# Mutating a nanobody against a ParE-like toxin domain protein

The target is a bacterial ParE-like toxin domain-containing protein.

Target sequence: MKSHLTDDFFECFAKLPERIKKLARENYKLWAENPYHPSLSFKRGGKKYPAYSARVGLGWRVLGFRDEDTIVWFWIGSHSEYERMIKGL

Starting nanobody: EVQLVESGGGLVQPGGSLRLSCAASGRTDSIEQAGWFRQAPGKGRELVASIFWDDGDTYYPDSVEGRFTISRDNAKRMVYLQMNSLRAEDTAVYYCAAIAINSRGLAVVYWGQGTQVTVSS

In silico complex, binder last:
């Protein structure tokens, strides 16, 4: 599965605690190896749009729009922010 | 590489308290974050608390904030969940979880077997 990161993603990422940035990098390595690894909980969260999410640490998630075998990651943040985000997706 | 074993579950009255314990063994020096999840019948697992292994920083969802407290003892390799003011809605199987960096440099979640907490009159 191919992936790209947006400028909006990097803005969100820059605000994360360093320890979450570390986990995000390690989660990306796992996702690149096997996006369906159970540790990732990689799943569709959006109803209107093909928005997919994956776990980053215990309490954070990353969001991307998926088109076939490509995903464009546009956001990363806390699980509570994720819950609000997916309501409009 | 990490094994987690929960204990301390049981039957408790509404308003009561329980303390769950989680013993970690194996390659515990690689743990980055630990936490507790719960799963009620017919529902998915939900996070109820997490703690960073190095500095003890914590996170709680709104549903349990103020009632549940996570802690850890790095020397004993233990993670605890103090649950106060318990309600029937807290009835679930509680799972200890840890994120660790495995020997291949990947962040992997390890799960315990779960311990039942039942809150009933």
């Amino acid at each position: 599965m191919k992936s790209h990161l947006t400028d909006d993603f990097f803005e969100c990422f820059a605000k994360l605690p360093e320890r979450i940035k570390k986990l995000a990098r390690e989660n990306y390595k796992l996702w690149a190896e096997n996006p369906y690894h159970p540790s990732l909980s990689f799943k569709r969260g959006g109803k209107k749009y093909p928005a997919y999410s994956a776990r980053v640490g215990l309490g954070w998630r990353v969001l991307g729009f998926r088109d076939e075998d490509t995903i464009v990651w546009f956001w990363i943040g806390s699980h509570s922010e994720y819950e609000r985000m997916i309501k409009g997706l | 590489e990490v094994q987690l074993v929960e204990s301390g579950g049981g039957l408790v009255q509404p308003g009561g308290s329980l303390r769950l314990s989680c013993a970690a063994s194996g390659r515990t020096d690689s743990i980055e974050q630990a936490g507790w999840f719960r799963q009620a019948p017919g529902k998915g697992r939900e996070l109820v608390a997490s703690i960073f292994w190095d500095d003890g920083d914590t996170y709680y969802p709104d549903s349990v904030e103020g009632r549940f407290t996570i802690s850890r003892d790095n020397a004993k390799r233990m993670v605890y969940l103090q649950m106060n003011s318990l309600r029937a809605e807290d009835t679930a199987v509680y799972y200890c979880a840890a994120i660790a960096i495995n020997s291949r440099g990947l962040a992997v979640v390890y799960w315990g077997q779960g311990t039942q907490v039942t809150v009933s009159s």

All structures and binding changes here are computed predictions, and none has been checked by experiment.

## L to Y at position 106 and A to Y at position 107

Under these two CDR3 mutations, predicted affinity rises sharply over the starting design. Y106 keeps the leucine's packing against target K29 and L30 and also reaches target E33. Y107 rests on target E26, which the alanine only grazed. Binder I101 leaves that glutamate, while binder V108 and V109 pick up target S39 and L58, respectively. The larger rings probably bury more surface, though neither can be credited alone. This mutant becomes the parent.

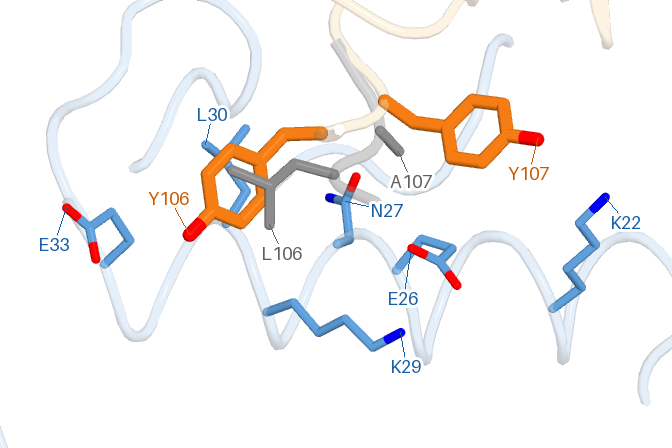
L to Y at 106 and A to Y at 107, with old side chains gray, new ones orange, and target residues, including E26, K29, L30 and E33, blue. Each close-up shows one of several predicted models, with close polar atoms joined by dashes; a bond that most other predictions lack is treated as absent in the text.

## V to N at position 109

With asparagine at this CDR3 position, predicted binding is weaker than the parent's. The valine packs against target S39 and L58 and makes a backbone hydrogen bond to S39, whereas the asparagine keeps only the S39 packing. A new hydrogen bond from binder Y106 to target E33 apparently cannot compensate, and the valine stays.

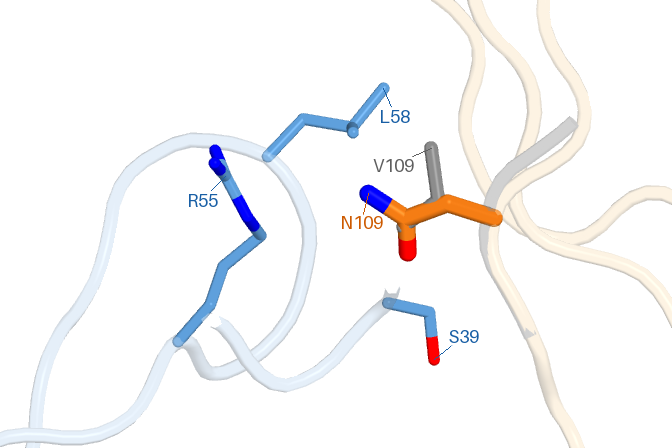
V to N at 109, beside target S39, R55 and L58.

## Q to E at position 33 and I to R at position 99

This pair, in CDR1 and CDR3, improves predicted binding and is carried forward. Both residues keep their predecessors' contacts: binder E33 lies against target L58 and hydrogen-bonds to its backbone, and R99 covers target G57 and L58.

What changes is the pose. Binder F37 gains target G59, F52 gains target L23, and Y106 trades target K29 for P38. Binder E32 loses its salt bridge to target K22, and binder L47 comes off L58. The benefit may lie in this reseating more than in either new charge.

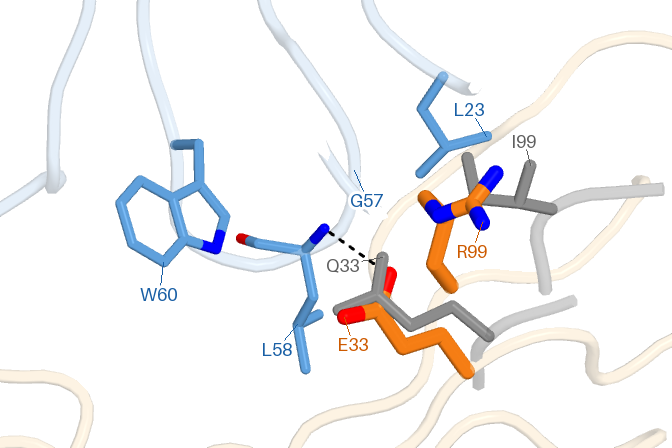
Q to E at 33 and I to R at 99, with target L23, G57, L58 and W60.

## D to F at position 29

This CDR1 mutation yields a binder predicted to hold the target about as firmly as the parent. Neither side chain makes a lasting contact, so the added hydrophobic ring presumably has no target surface to bury against. The parent keeps D29.

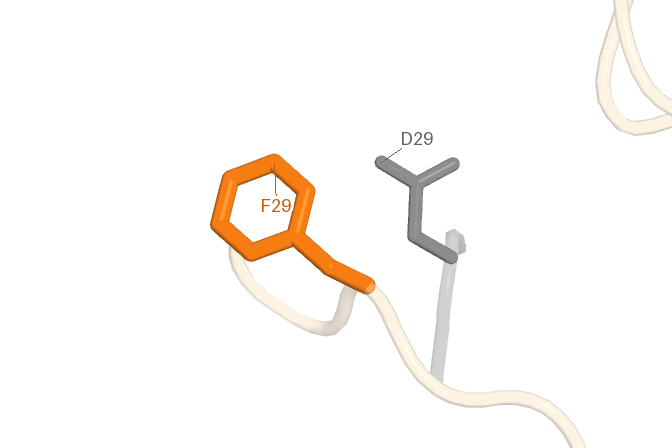
D to F at 29, with no target residue near enough to draw.

## F to L at position 52 and D to S at position 55

Under these CDR2 mutations, computed affinity falls steeply. F52 spans the target's helical residues R19, I20 and L23, but leucine reaches only R19. Serine gives up the D55 salt bridge to that arginine, and the one from binder D54 goes too, as does the contact of binder F37 with target G59. Binder E33 gains a bridge to R19, seemingly too little to replace both packing and charge. The parent is unchanged.

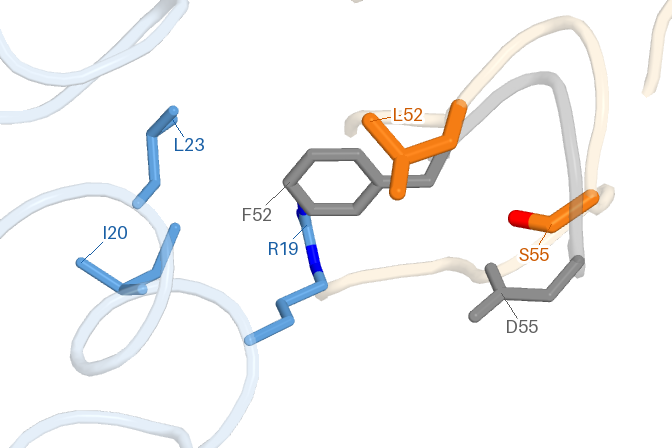
F to L at 52 and D to S at 55, facing target R19, I20 and L23.

## E to T at position 33, F to Y at position 52 and A to G at position 97

With one mutation in each CDR, predicted binding is far weaker, and the mutant is dropped. In the parent, binder E33 hydrogen-bonds to the backbone of target L58, A97 brushes the same leucine, and F52 lies on the target helix. The mutant cannot be placed reliably on the target, so its contacts cannot tell us which change matters.

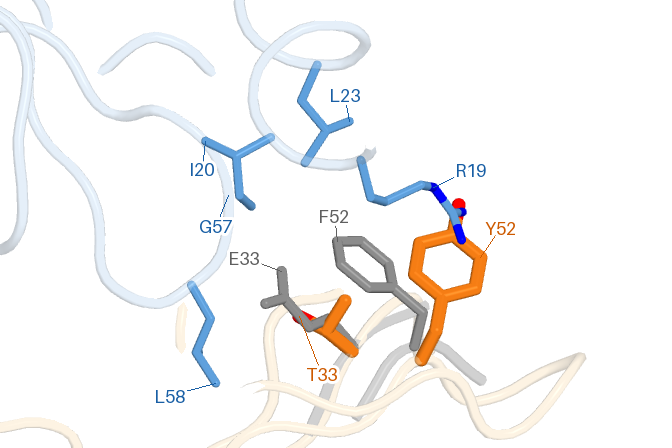
F to Y at 52 and E to T at 33, laid onto the parent's pose near target R19, I20, L23 and L58.

## F to R at position 52 and Y to F at position 59

This CDR2 pair greatly reduces predicted binding and is not kept. F59 sits on target P17 and W60 just as the tyrosine does, which points suspicion at position 52. There arginine loses the ring's packing and only skims target R19, a like charge. The salt bridges to R19 pass from binder D54 and D55 to binder E33 and D57, and binder R99 slips off target L58.

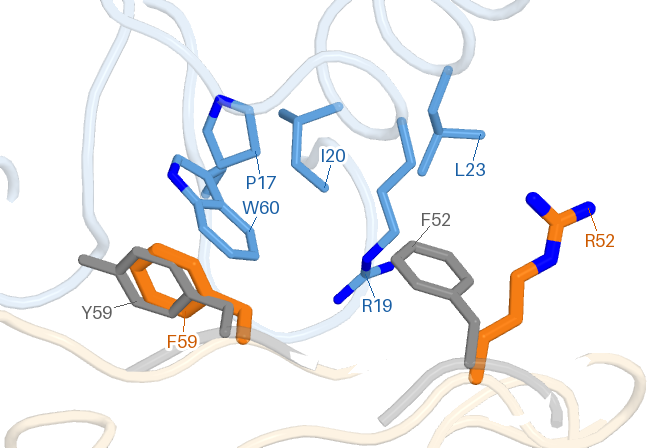
Y to F at 59 and F to R at 52, with target P17, R19, I20, L23 and W60.

## V to N at position 109, in the current parent

This time the mutation yields a binder predicted to grip more firmly, and it joins the parent. In the shifted pose, V109 lies against target R55 and L58 and has no hydrogen bond to target S39 to lose. Asparagine keeps only the L58 contact, so no new interaction explains the gain. A polar amide may simply be more comfortable near the charged R55. The same substitution can go either way as its surroundings change.

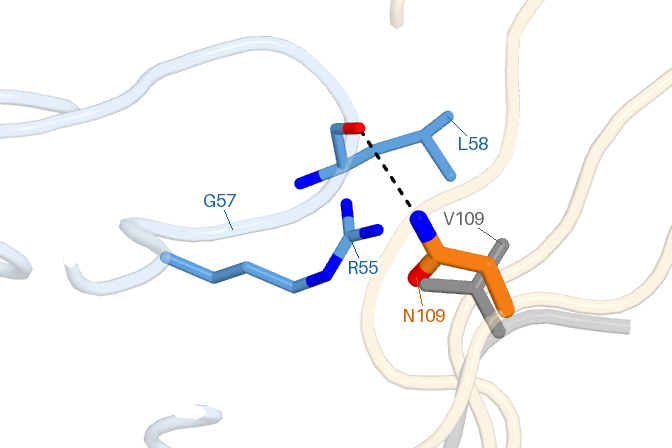
V to N at 109, beside target R55, G57 and L58.

## S to N at position 30, A to M at position 34 and D to T at position 57

Under these three mutations, modelled affinity goes up, and all are carried forward. In CDR1, position 30 still has no stable contact and position 34 still only grazes target L58. In CDR2, threonine packs against target R19, which the aspartate hardly reached. Binder N109 meanwhile eases off L58. The threonine makes the only visible new contact, but the CDR1 changes could be helping indirectly.

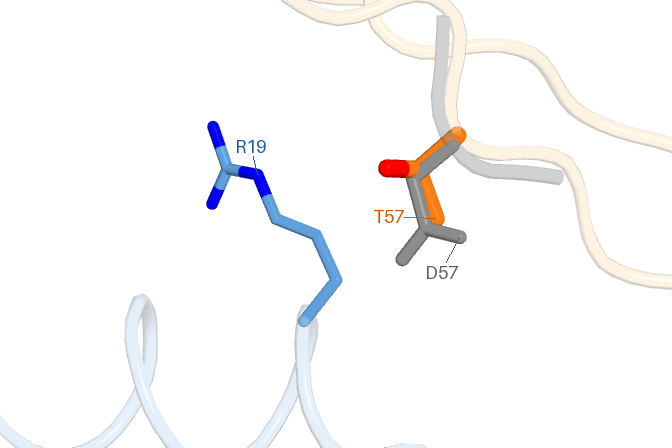
D to T at 57, next to target R19.

## T to D at position 57 and Y to A at position 107

With both starting residues restored, predicted binding is about the same, and the parent stands. D57 now packs against target R19 as the threonine does. A107 loses the ring's packing on target S39 but keeps the hydrogen bond to it, which comes from the backbone. Unless the two effects cancel, neither T57 nor the Y107 ring seems essential here.

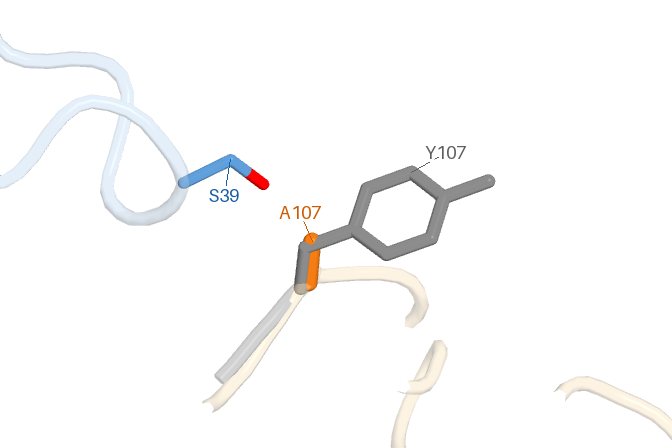
Y to A at 107, next to target S39.

## G to S at position 35 and Y to V at position 107

These mutations cut predicted binding sharply and are discarded. V107 preserves both of the tyrosine's interactions with target S39. In CDR1, S35 presses on target L58, where glycine left room. Binder N109 regains L58, while binder R99 loses its hydrogen bond to the S39 backbone and moves away from target R55. Since position 107 appears to tolerate alanine, crowding by the serine is the likelier cause, though the branched valine cannot be cleared.

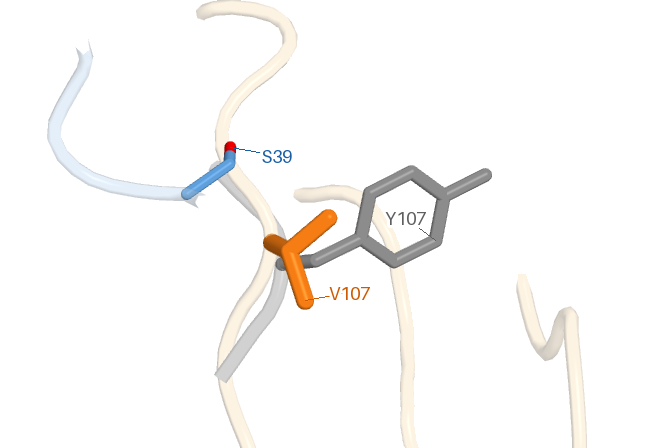
Y to V at 107, next to target S39.

## F to W at position 52, R to K at position 99 and N to Y at position 109

This combination yields a binder expected to grip far less firmly, so the parent stays. Tryptophan keeps target R19 and L23 but misses I20, and binder T57 comes off R19. Lysine retains the arginine's charge, yet loses its hydrogen bond to target S39 and most of its packing on target G57 and L58. Y109 spreads over target R55, G57 and L58, and binder E46 reaches target S80. Those extra contacts apparently cannot make up for a poorer fit at 52 and 99.

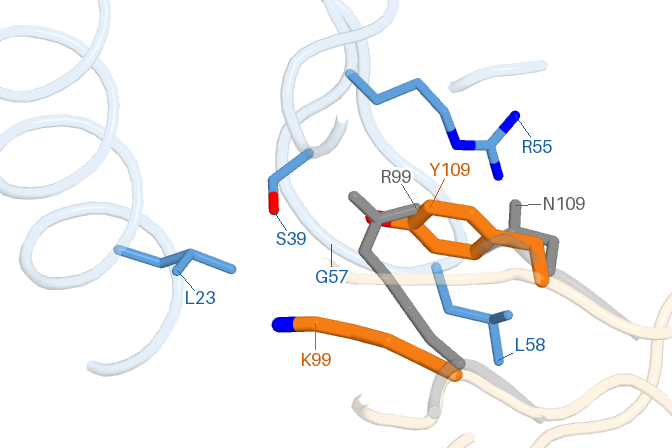
R to K at 99 and N to Y at 109, among target L23, S39, R55, G57 and L58.

## T to P at position 57

Under this CDR2 mutation, predicted affinity holds steady. Proline packs against target R19 as threonine does, and the loss of binder D54's salt bridge to it carries no evident net cost, perhaps because binder D55 still pairs with the arginine. The parent keeps T57.

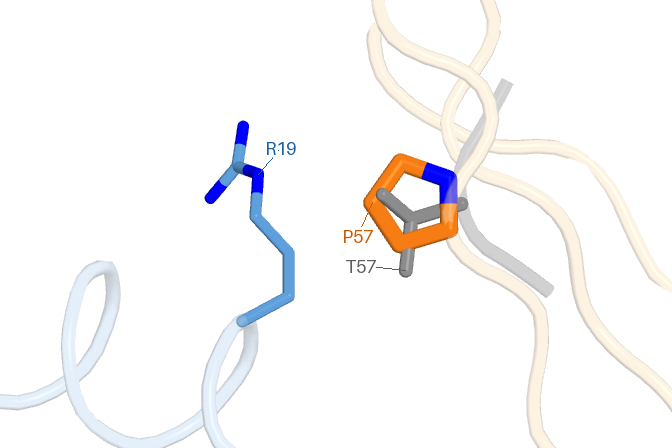
T to P at 57, next to target R19.

## R to S at position 99 and Y to F at position 107

With these CDR3 mutations in place, computed binding is weaker, and neither is kept. F107 reproduces the tyrosine's contacts with target S39. Serine replaces the like-charge approach of R99 to target R55 with a hydrogen bond, and binder N109 also bonds to R55 and packs against target L58. That looks attractive, but S99, though still on L58, loses target G57 and the hydrogen bond to the S39 backbone. The arginine's reach seems worth its electrostatic cost.

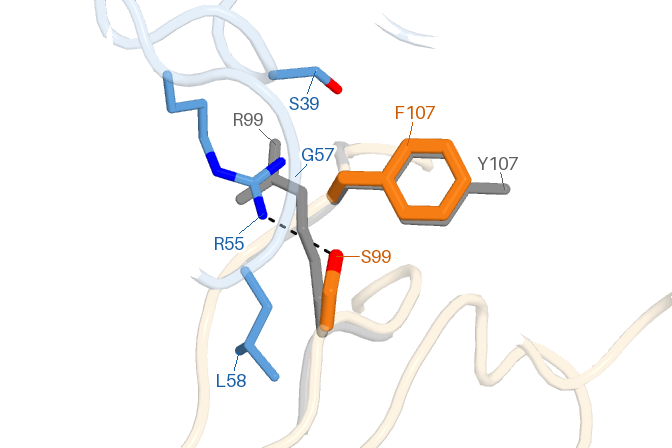
R to S at 99 and Y to F at 107, with target S39, R55, G57 and L58.

## E to Q at position 33, R to I at position 99 and Y to L at position 106

Restoring these three starting residues strongly reduces predicted binding, and the parent is retained. The residues replaced hold target L58 (binder E33 and R99), S39 and G57 (R99), and H37 and P38 (Y106). No trustworthy pose emerges for the mutant, so we can only suspect that the parent's seating depends on some of them.

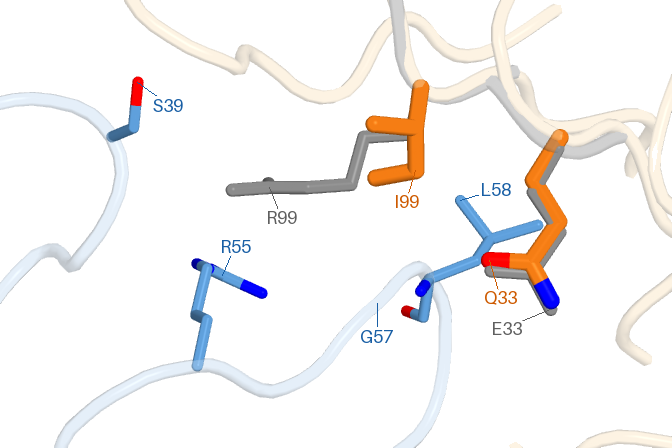
R to I at 99 and E to Q at 33, laid onto the parent's pose near target S39, R55, G57 and L58.

## Y to L at position 106 and N to L at position 109

Two leucines in CDR3 yield a binder predicted to hold on much less firmly, and it is set aside. L106 keeps target H37 but loses P38, while L109 settles against target R55, which the asparagine only brushed. Farther off, binder R99 loses its hydrogen bond to target S39, binder A97 leaves target L58, and framework L47 replaces F37 on target G59. The damage may come from this wider rearrangement, which either leucine could cause.

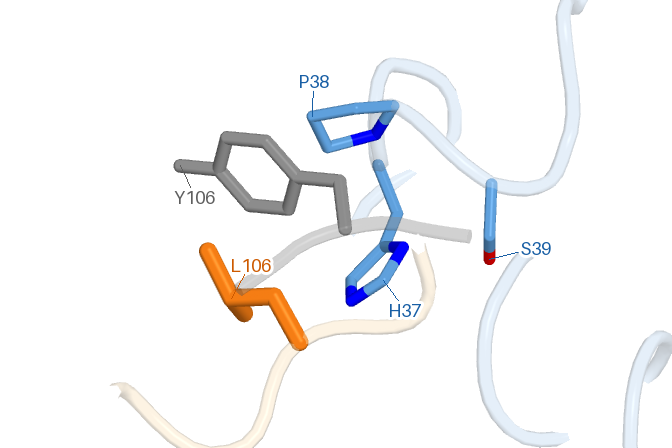
Y to L at 106, beside target H37, P38 and S39.

## Y to Q at position 106

Under this single mutation, predicted affinity goes down, so the tyrosine stays. Y106 lies across target H37 and P38, whereas glutamine touches only P38. Leucine and glutamine thus each cover half of the site, suggesting that it takes a broad, flat ring to meet the histidine and proline together.

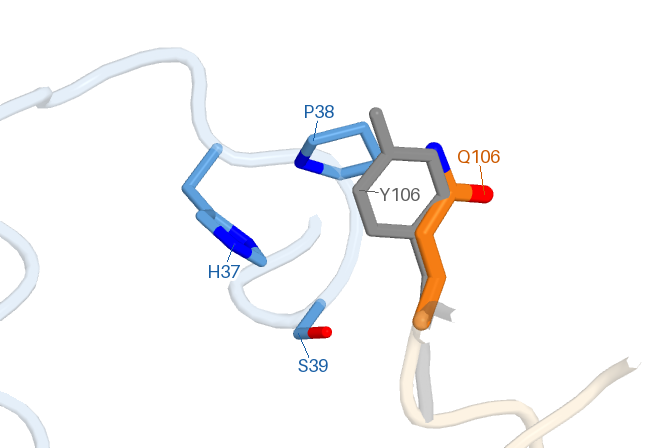
Y to Q at 106, beside target H37, P38 and S39.

## The final design and what the target wants

The best design is the parent formed by the mutations at positions 30, 34 and 57. It differs from the start by N30, E33, M34, T57, R99, Y106, Y107 and N109, and is predicted to bind far better, through a confidently modelled interface.

Final sequence: EVQLVESGGGLVQPGGSLRLSCAASGRTDNIEEMGWFRQAPGKGRELVASIFWDDGTTYYPDSVEGRFTISRDNAKRMVYLQMNSLRAEDTAVYYCAARAINSRGYYVNYWGQGTQVTVSS

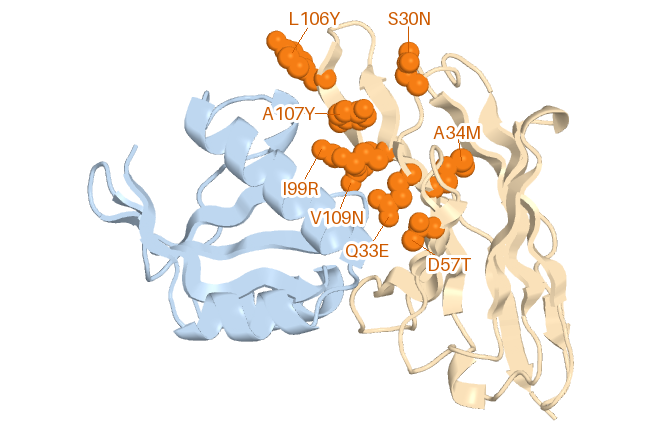
The final complex, with the target pale blue, the binder pale orange and side chains that differ from the start as orange spheres.

The predictions favor a binder that surrounds target L58, here with E33, F37, A97 and R99. Position 33 should hydrogen-bond to that leucine's backbone, and position 35 is probably best left as glycine. At 99, arginine both packs on this loop and reaches the backbone of target S39; mutants carrying lysine, serine or isoleucine fare worse.

On the target helix, they favor phenylalanine at 52 across R19, I20 and L23, with acidic residues at 54 and 55 to meet R19. Every mutant replacing F52 does far worse, although each carries other changes too. Nearby, an aromatic ring at 59 covers target P17 and W60. In CDR3, tyrosine is preferred at 106 against target H37 and P38, while 107 seems to contribute mainly through its backbone.

Positions 29 and 57 look permissive. Asparagine beats valine at 109 only in the shifted pose, and mutants with bulkier residues there do poorly. Above all, the predictions argue against giving up the fit at 52, 99 or 106 in exchange for new contacts elsewhere.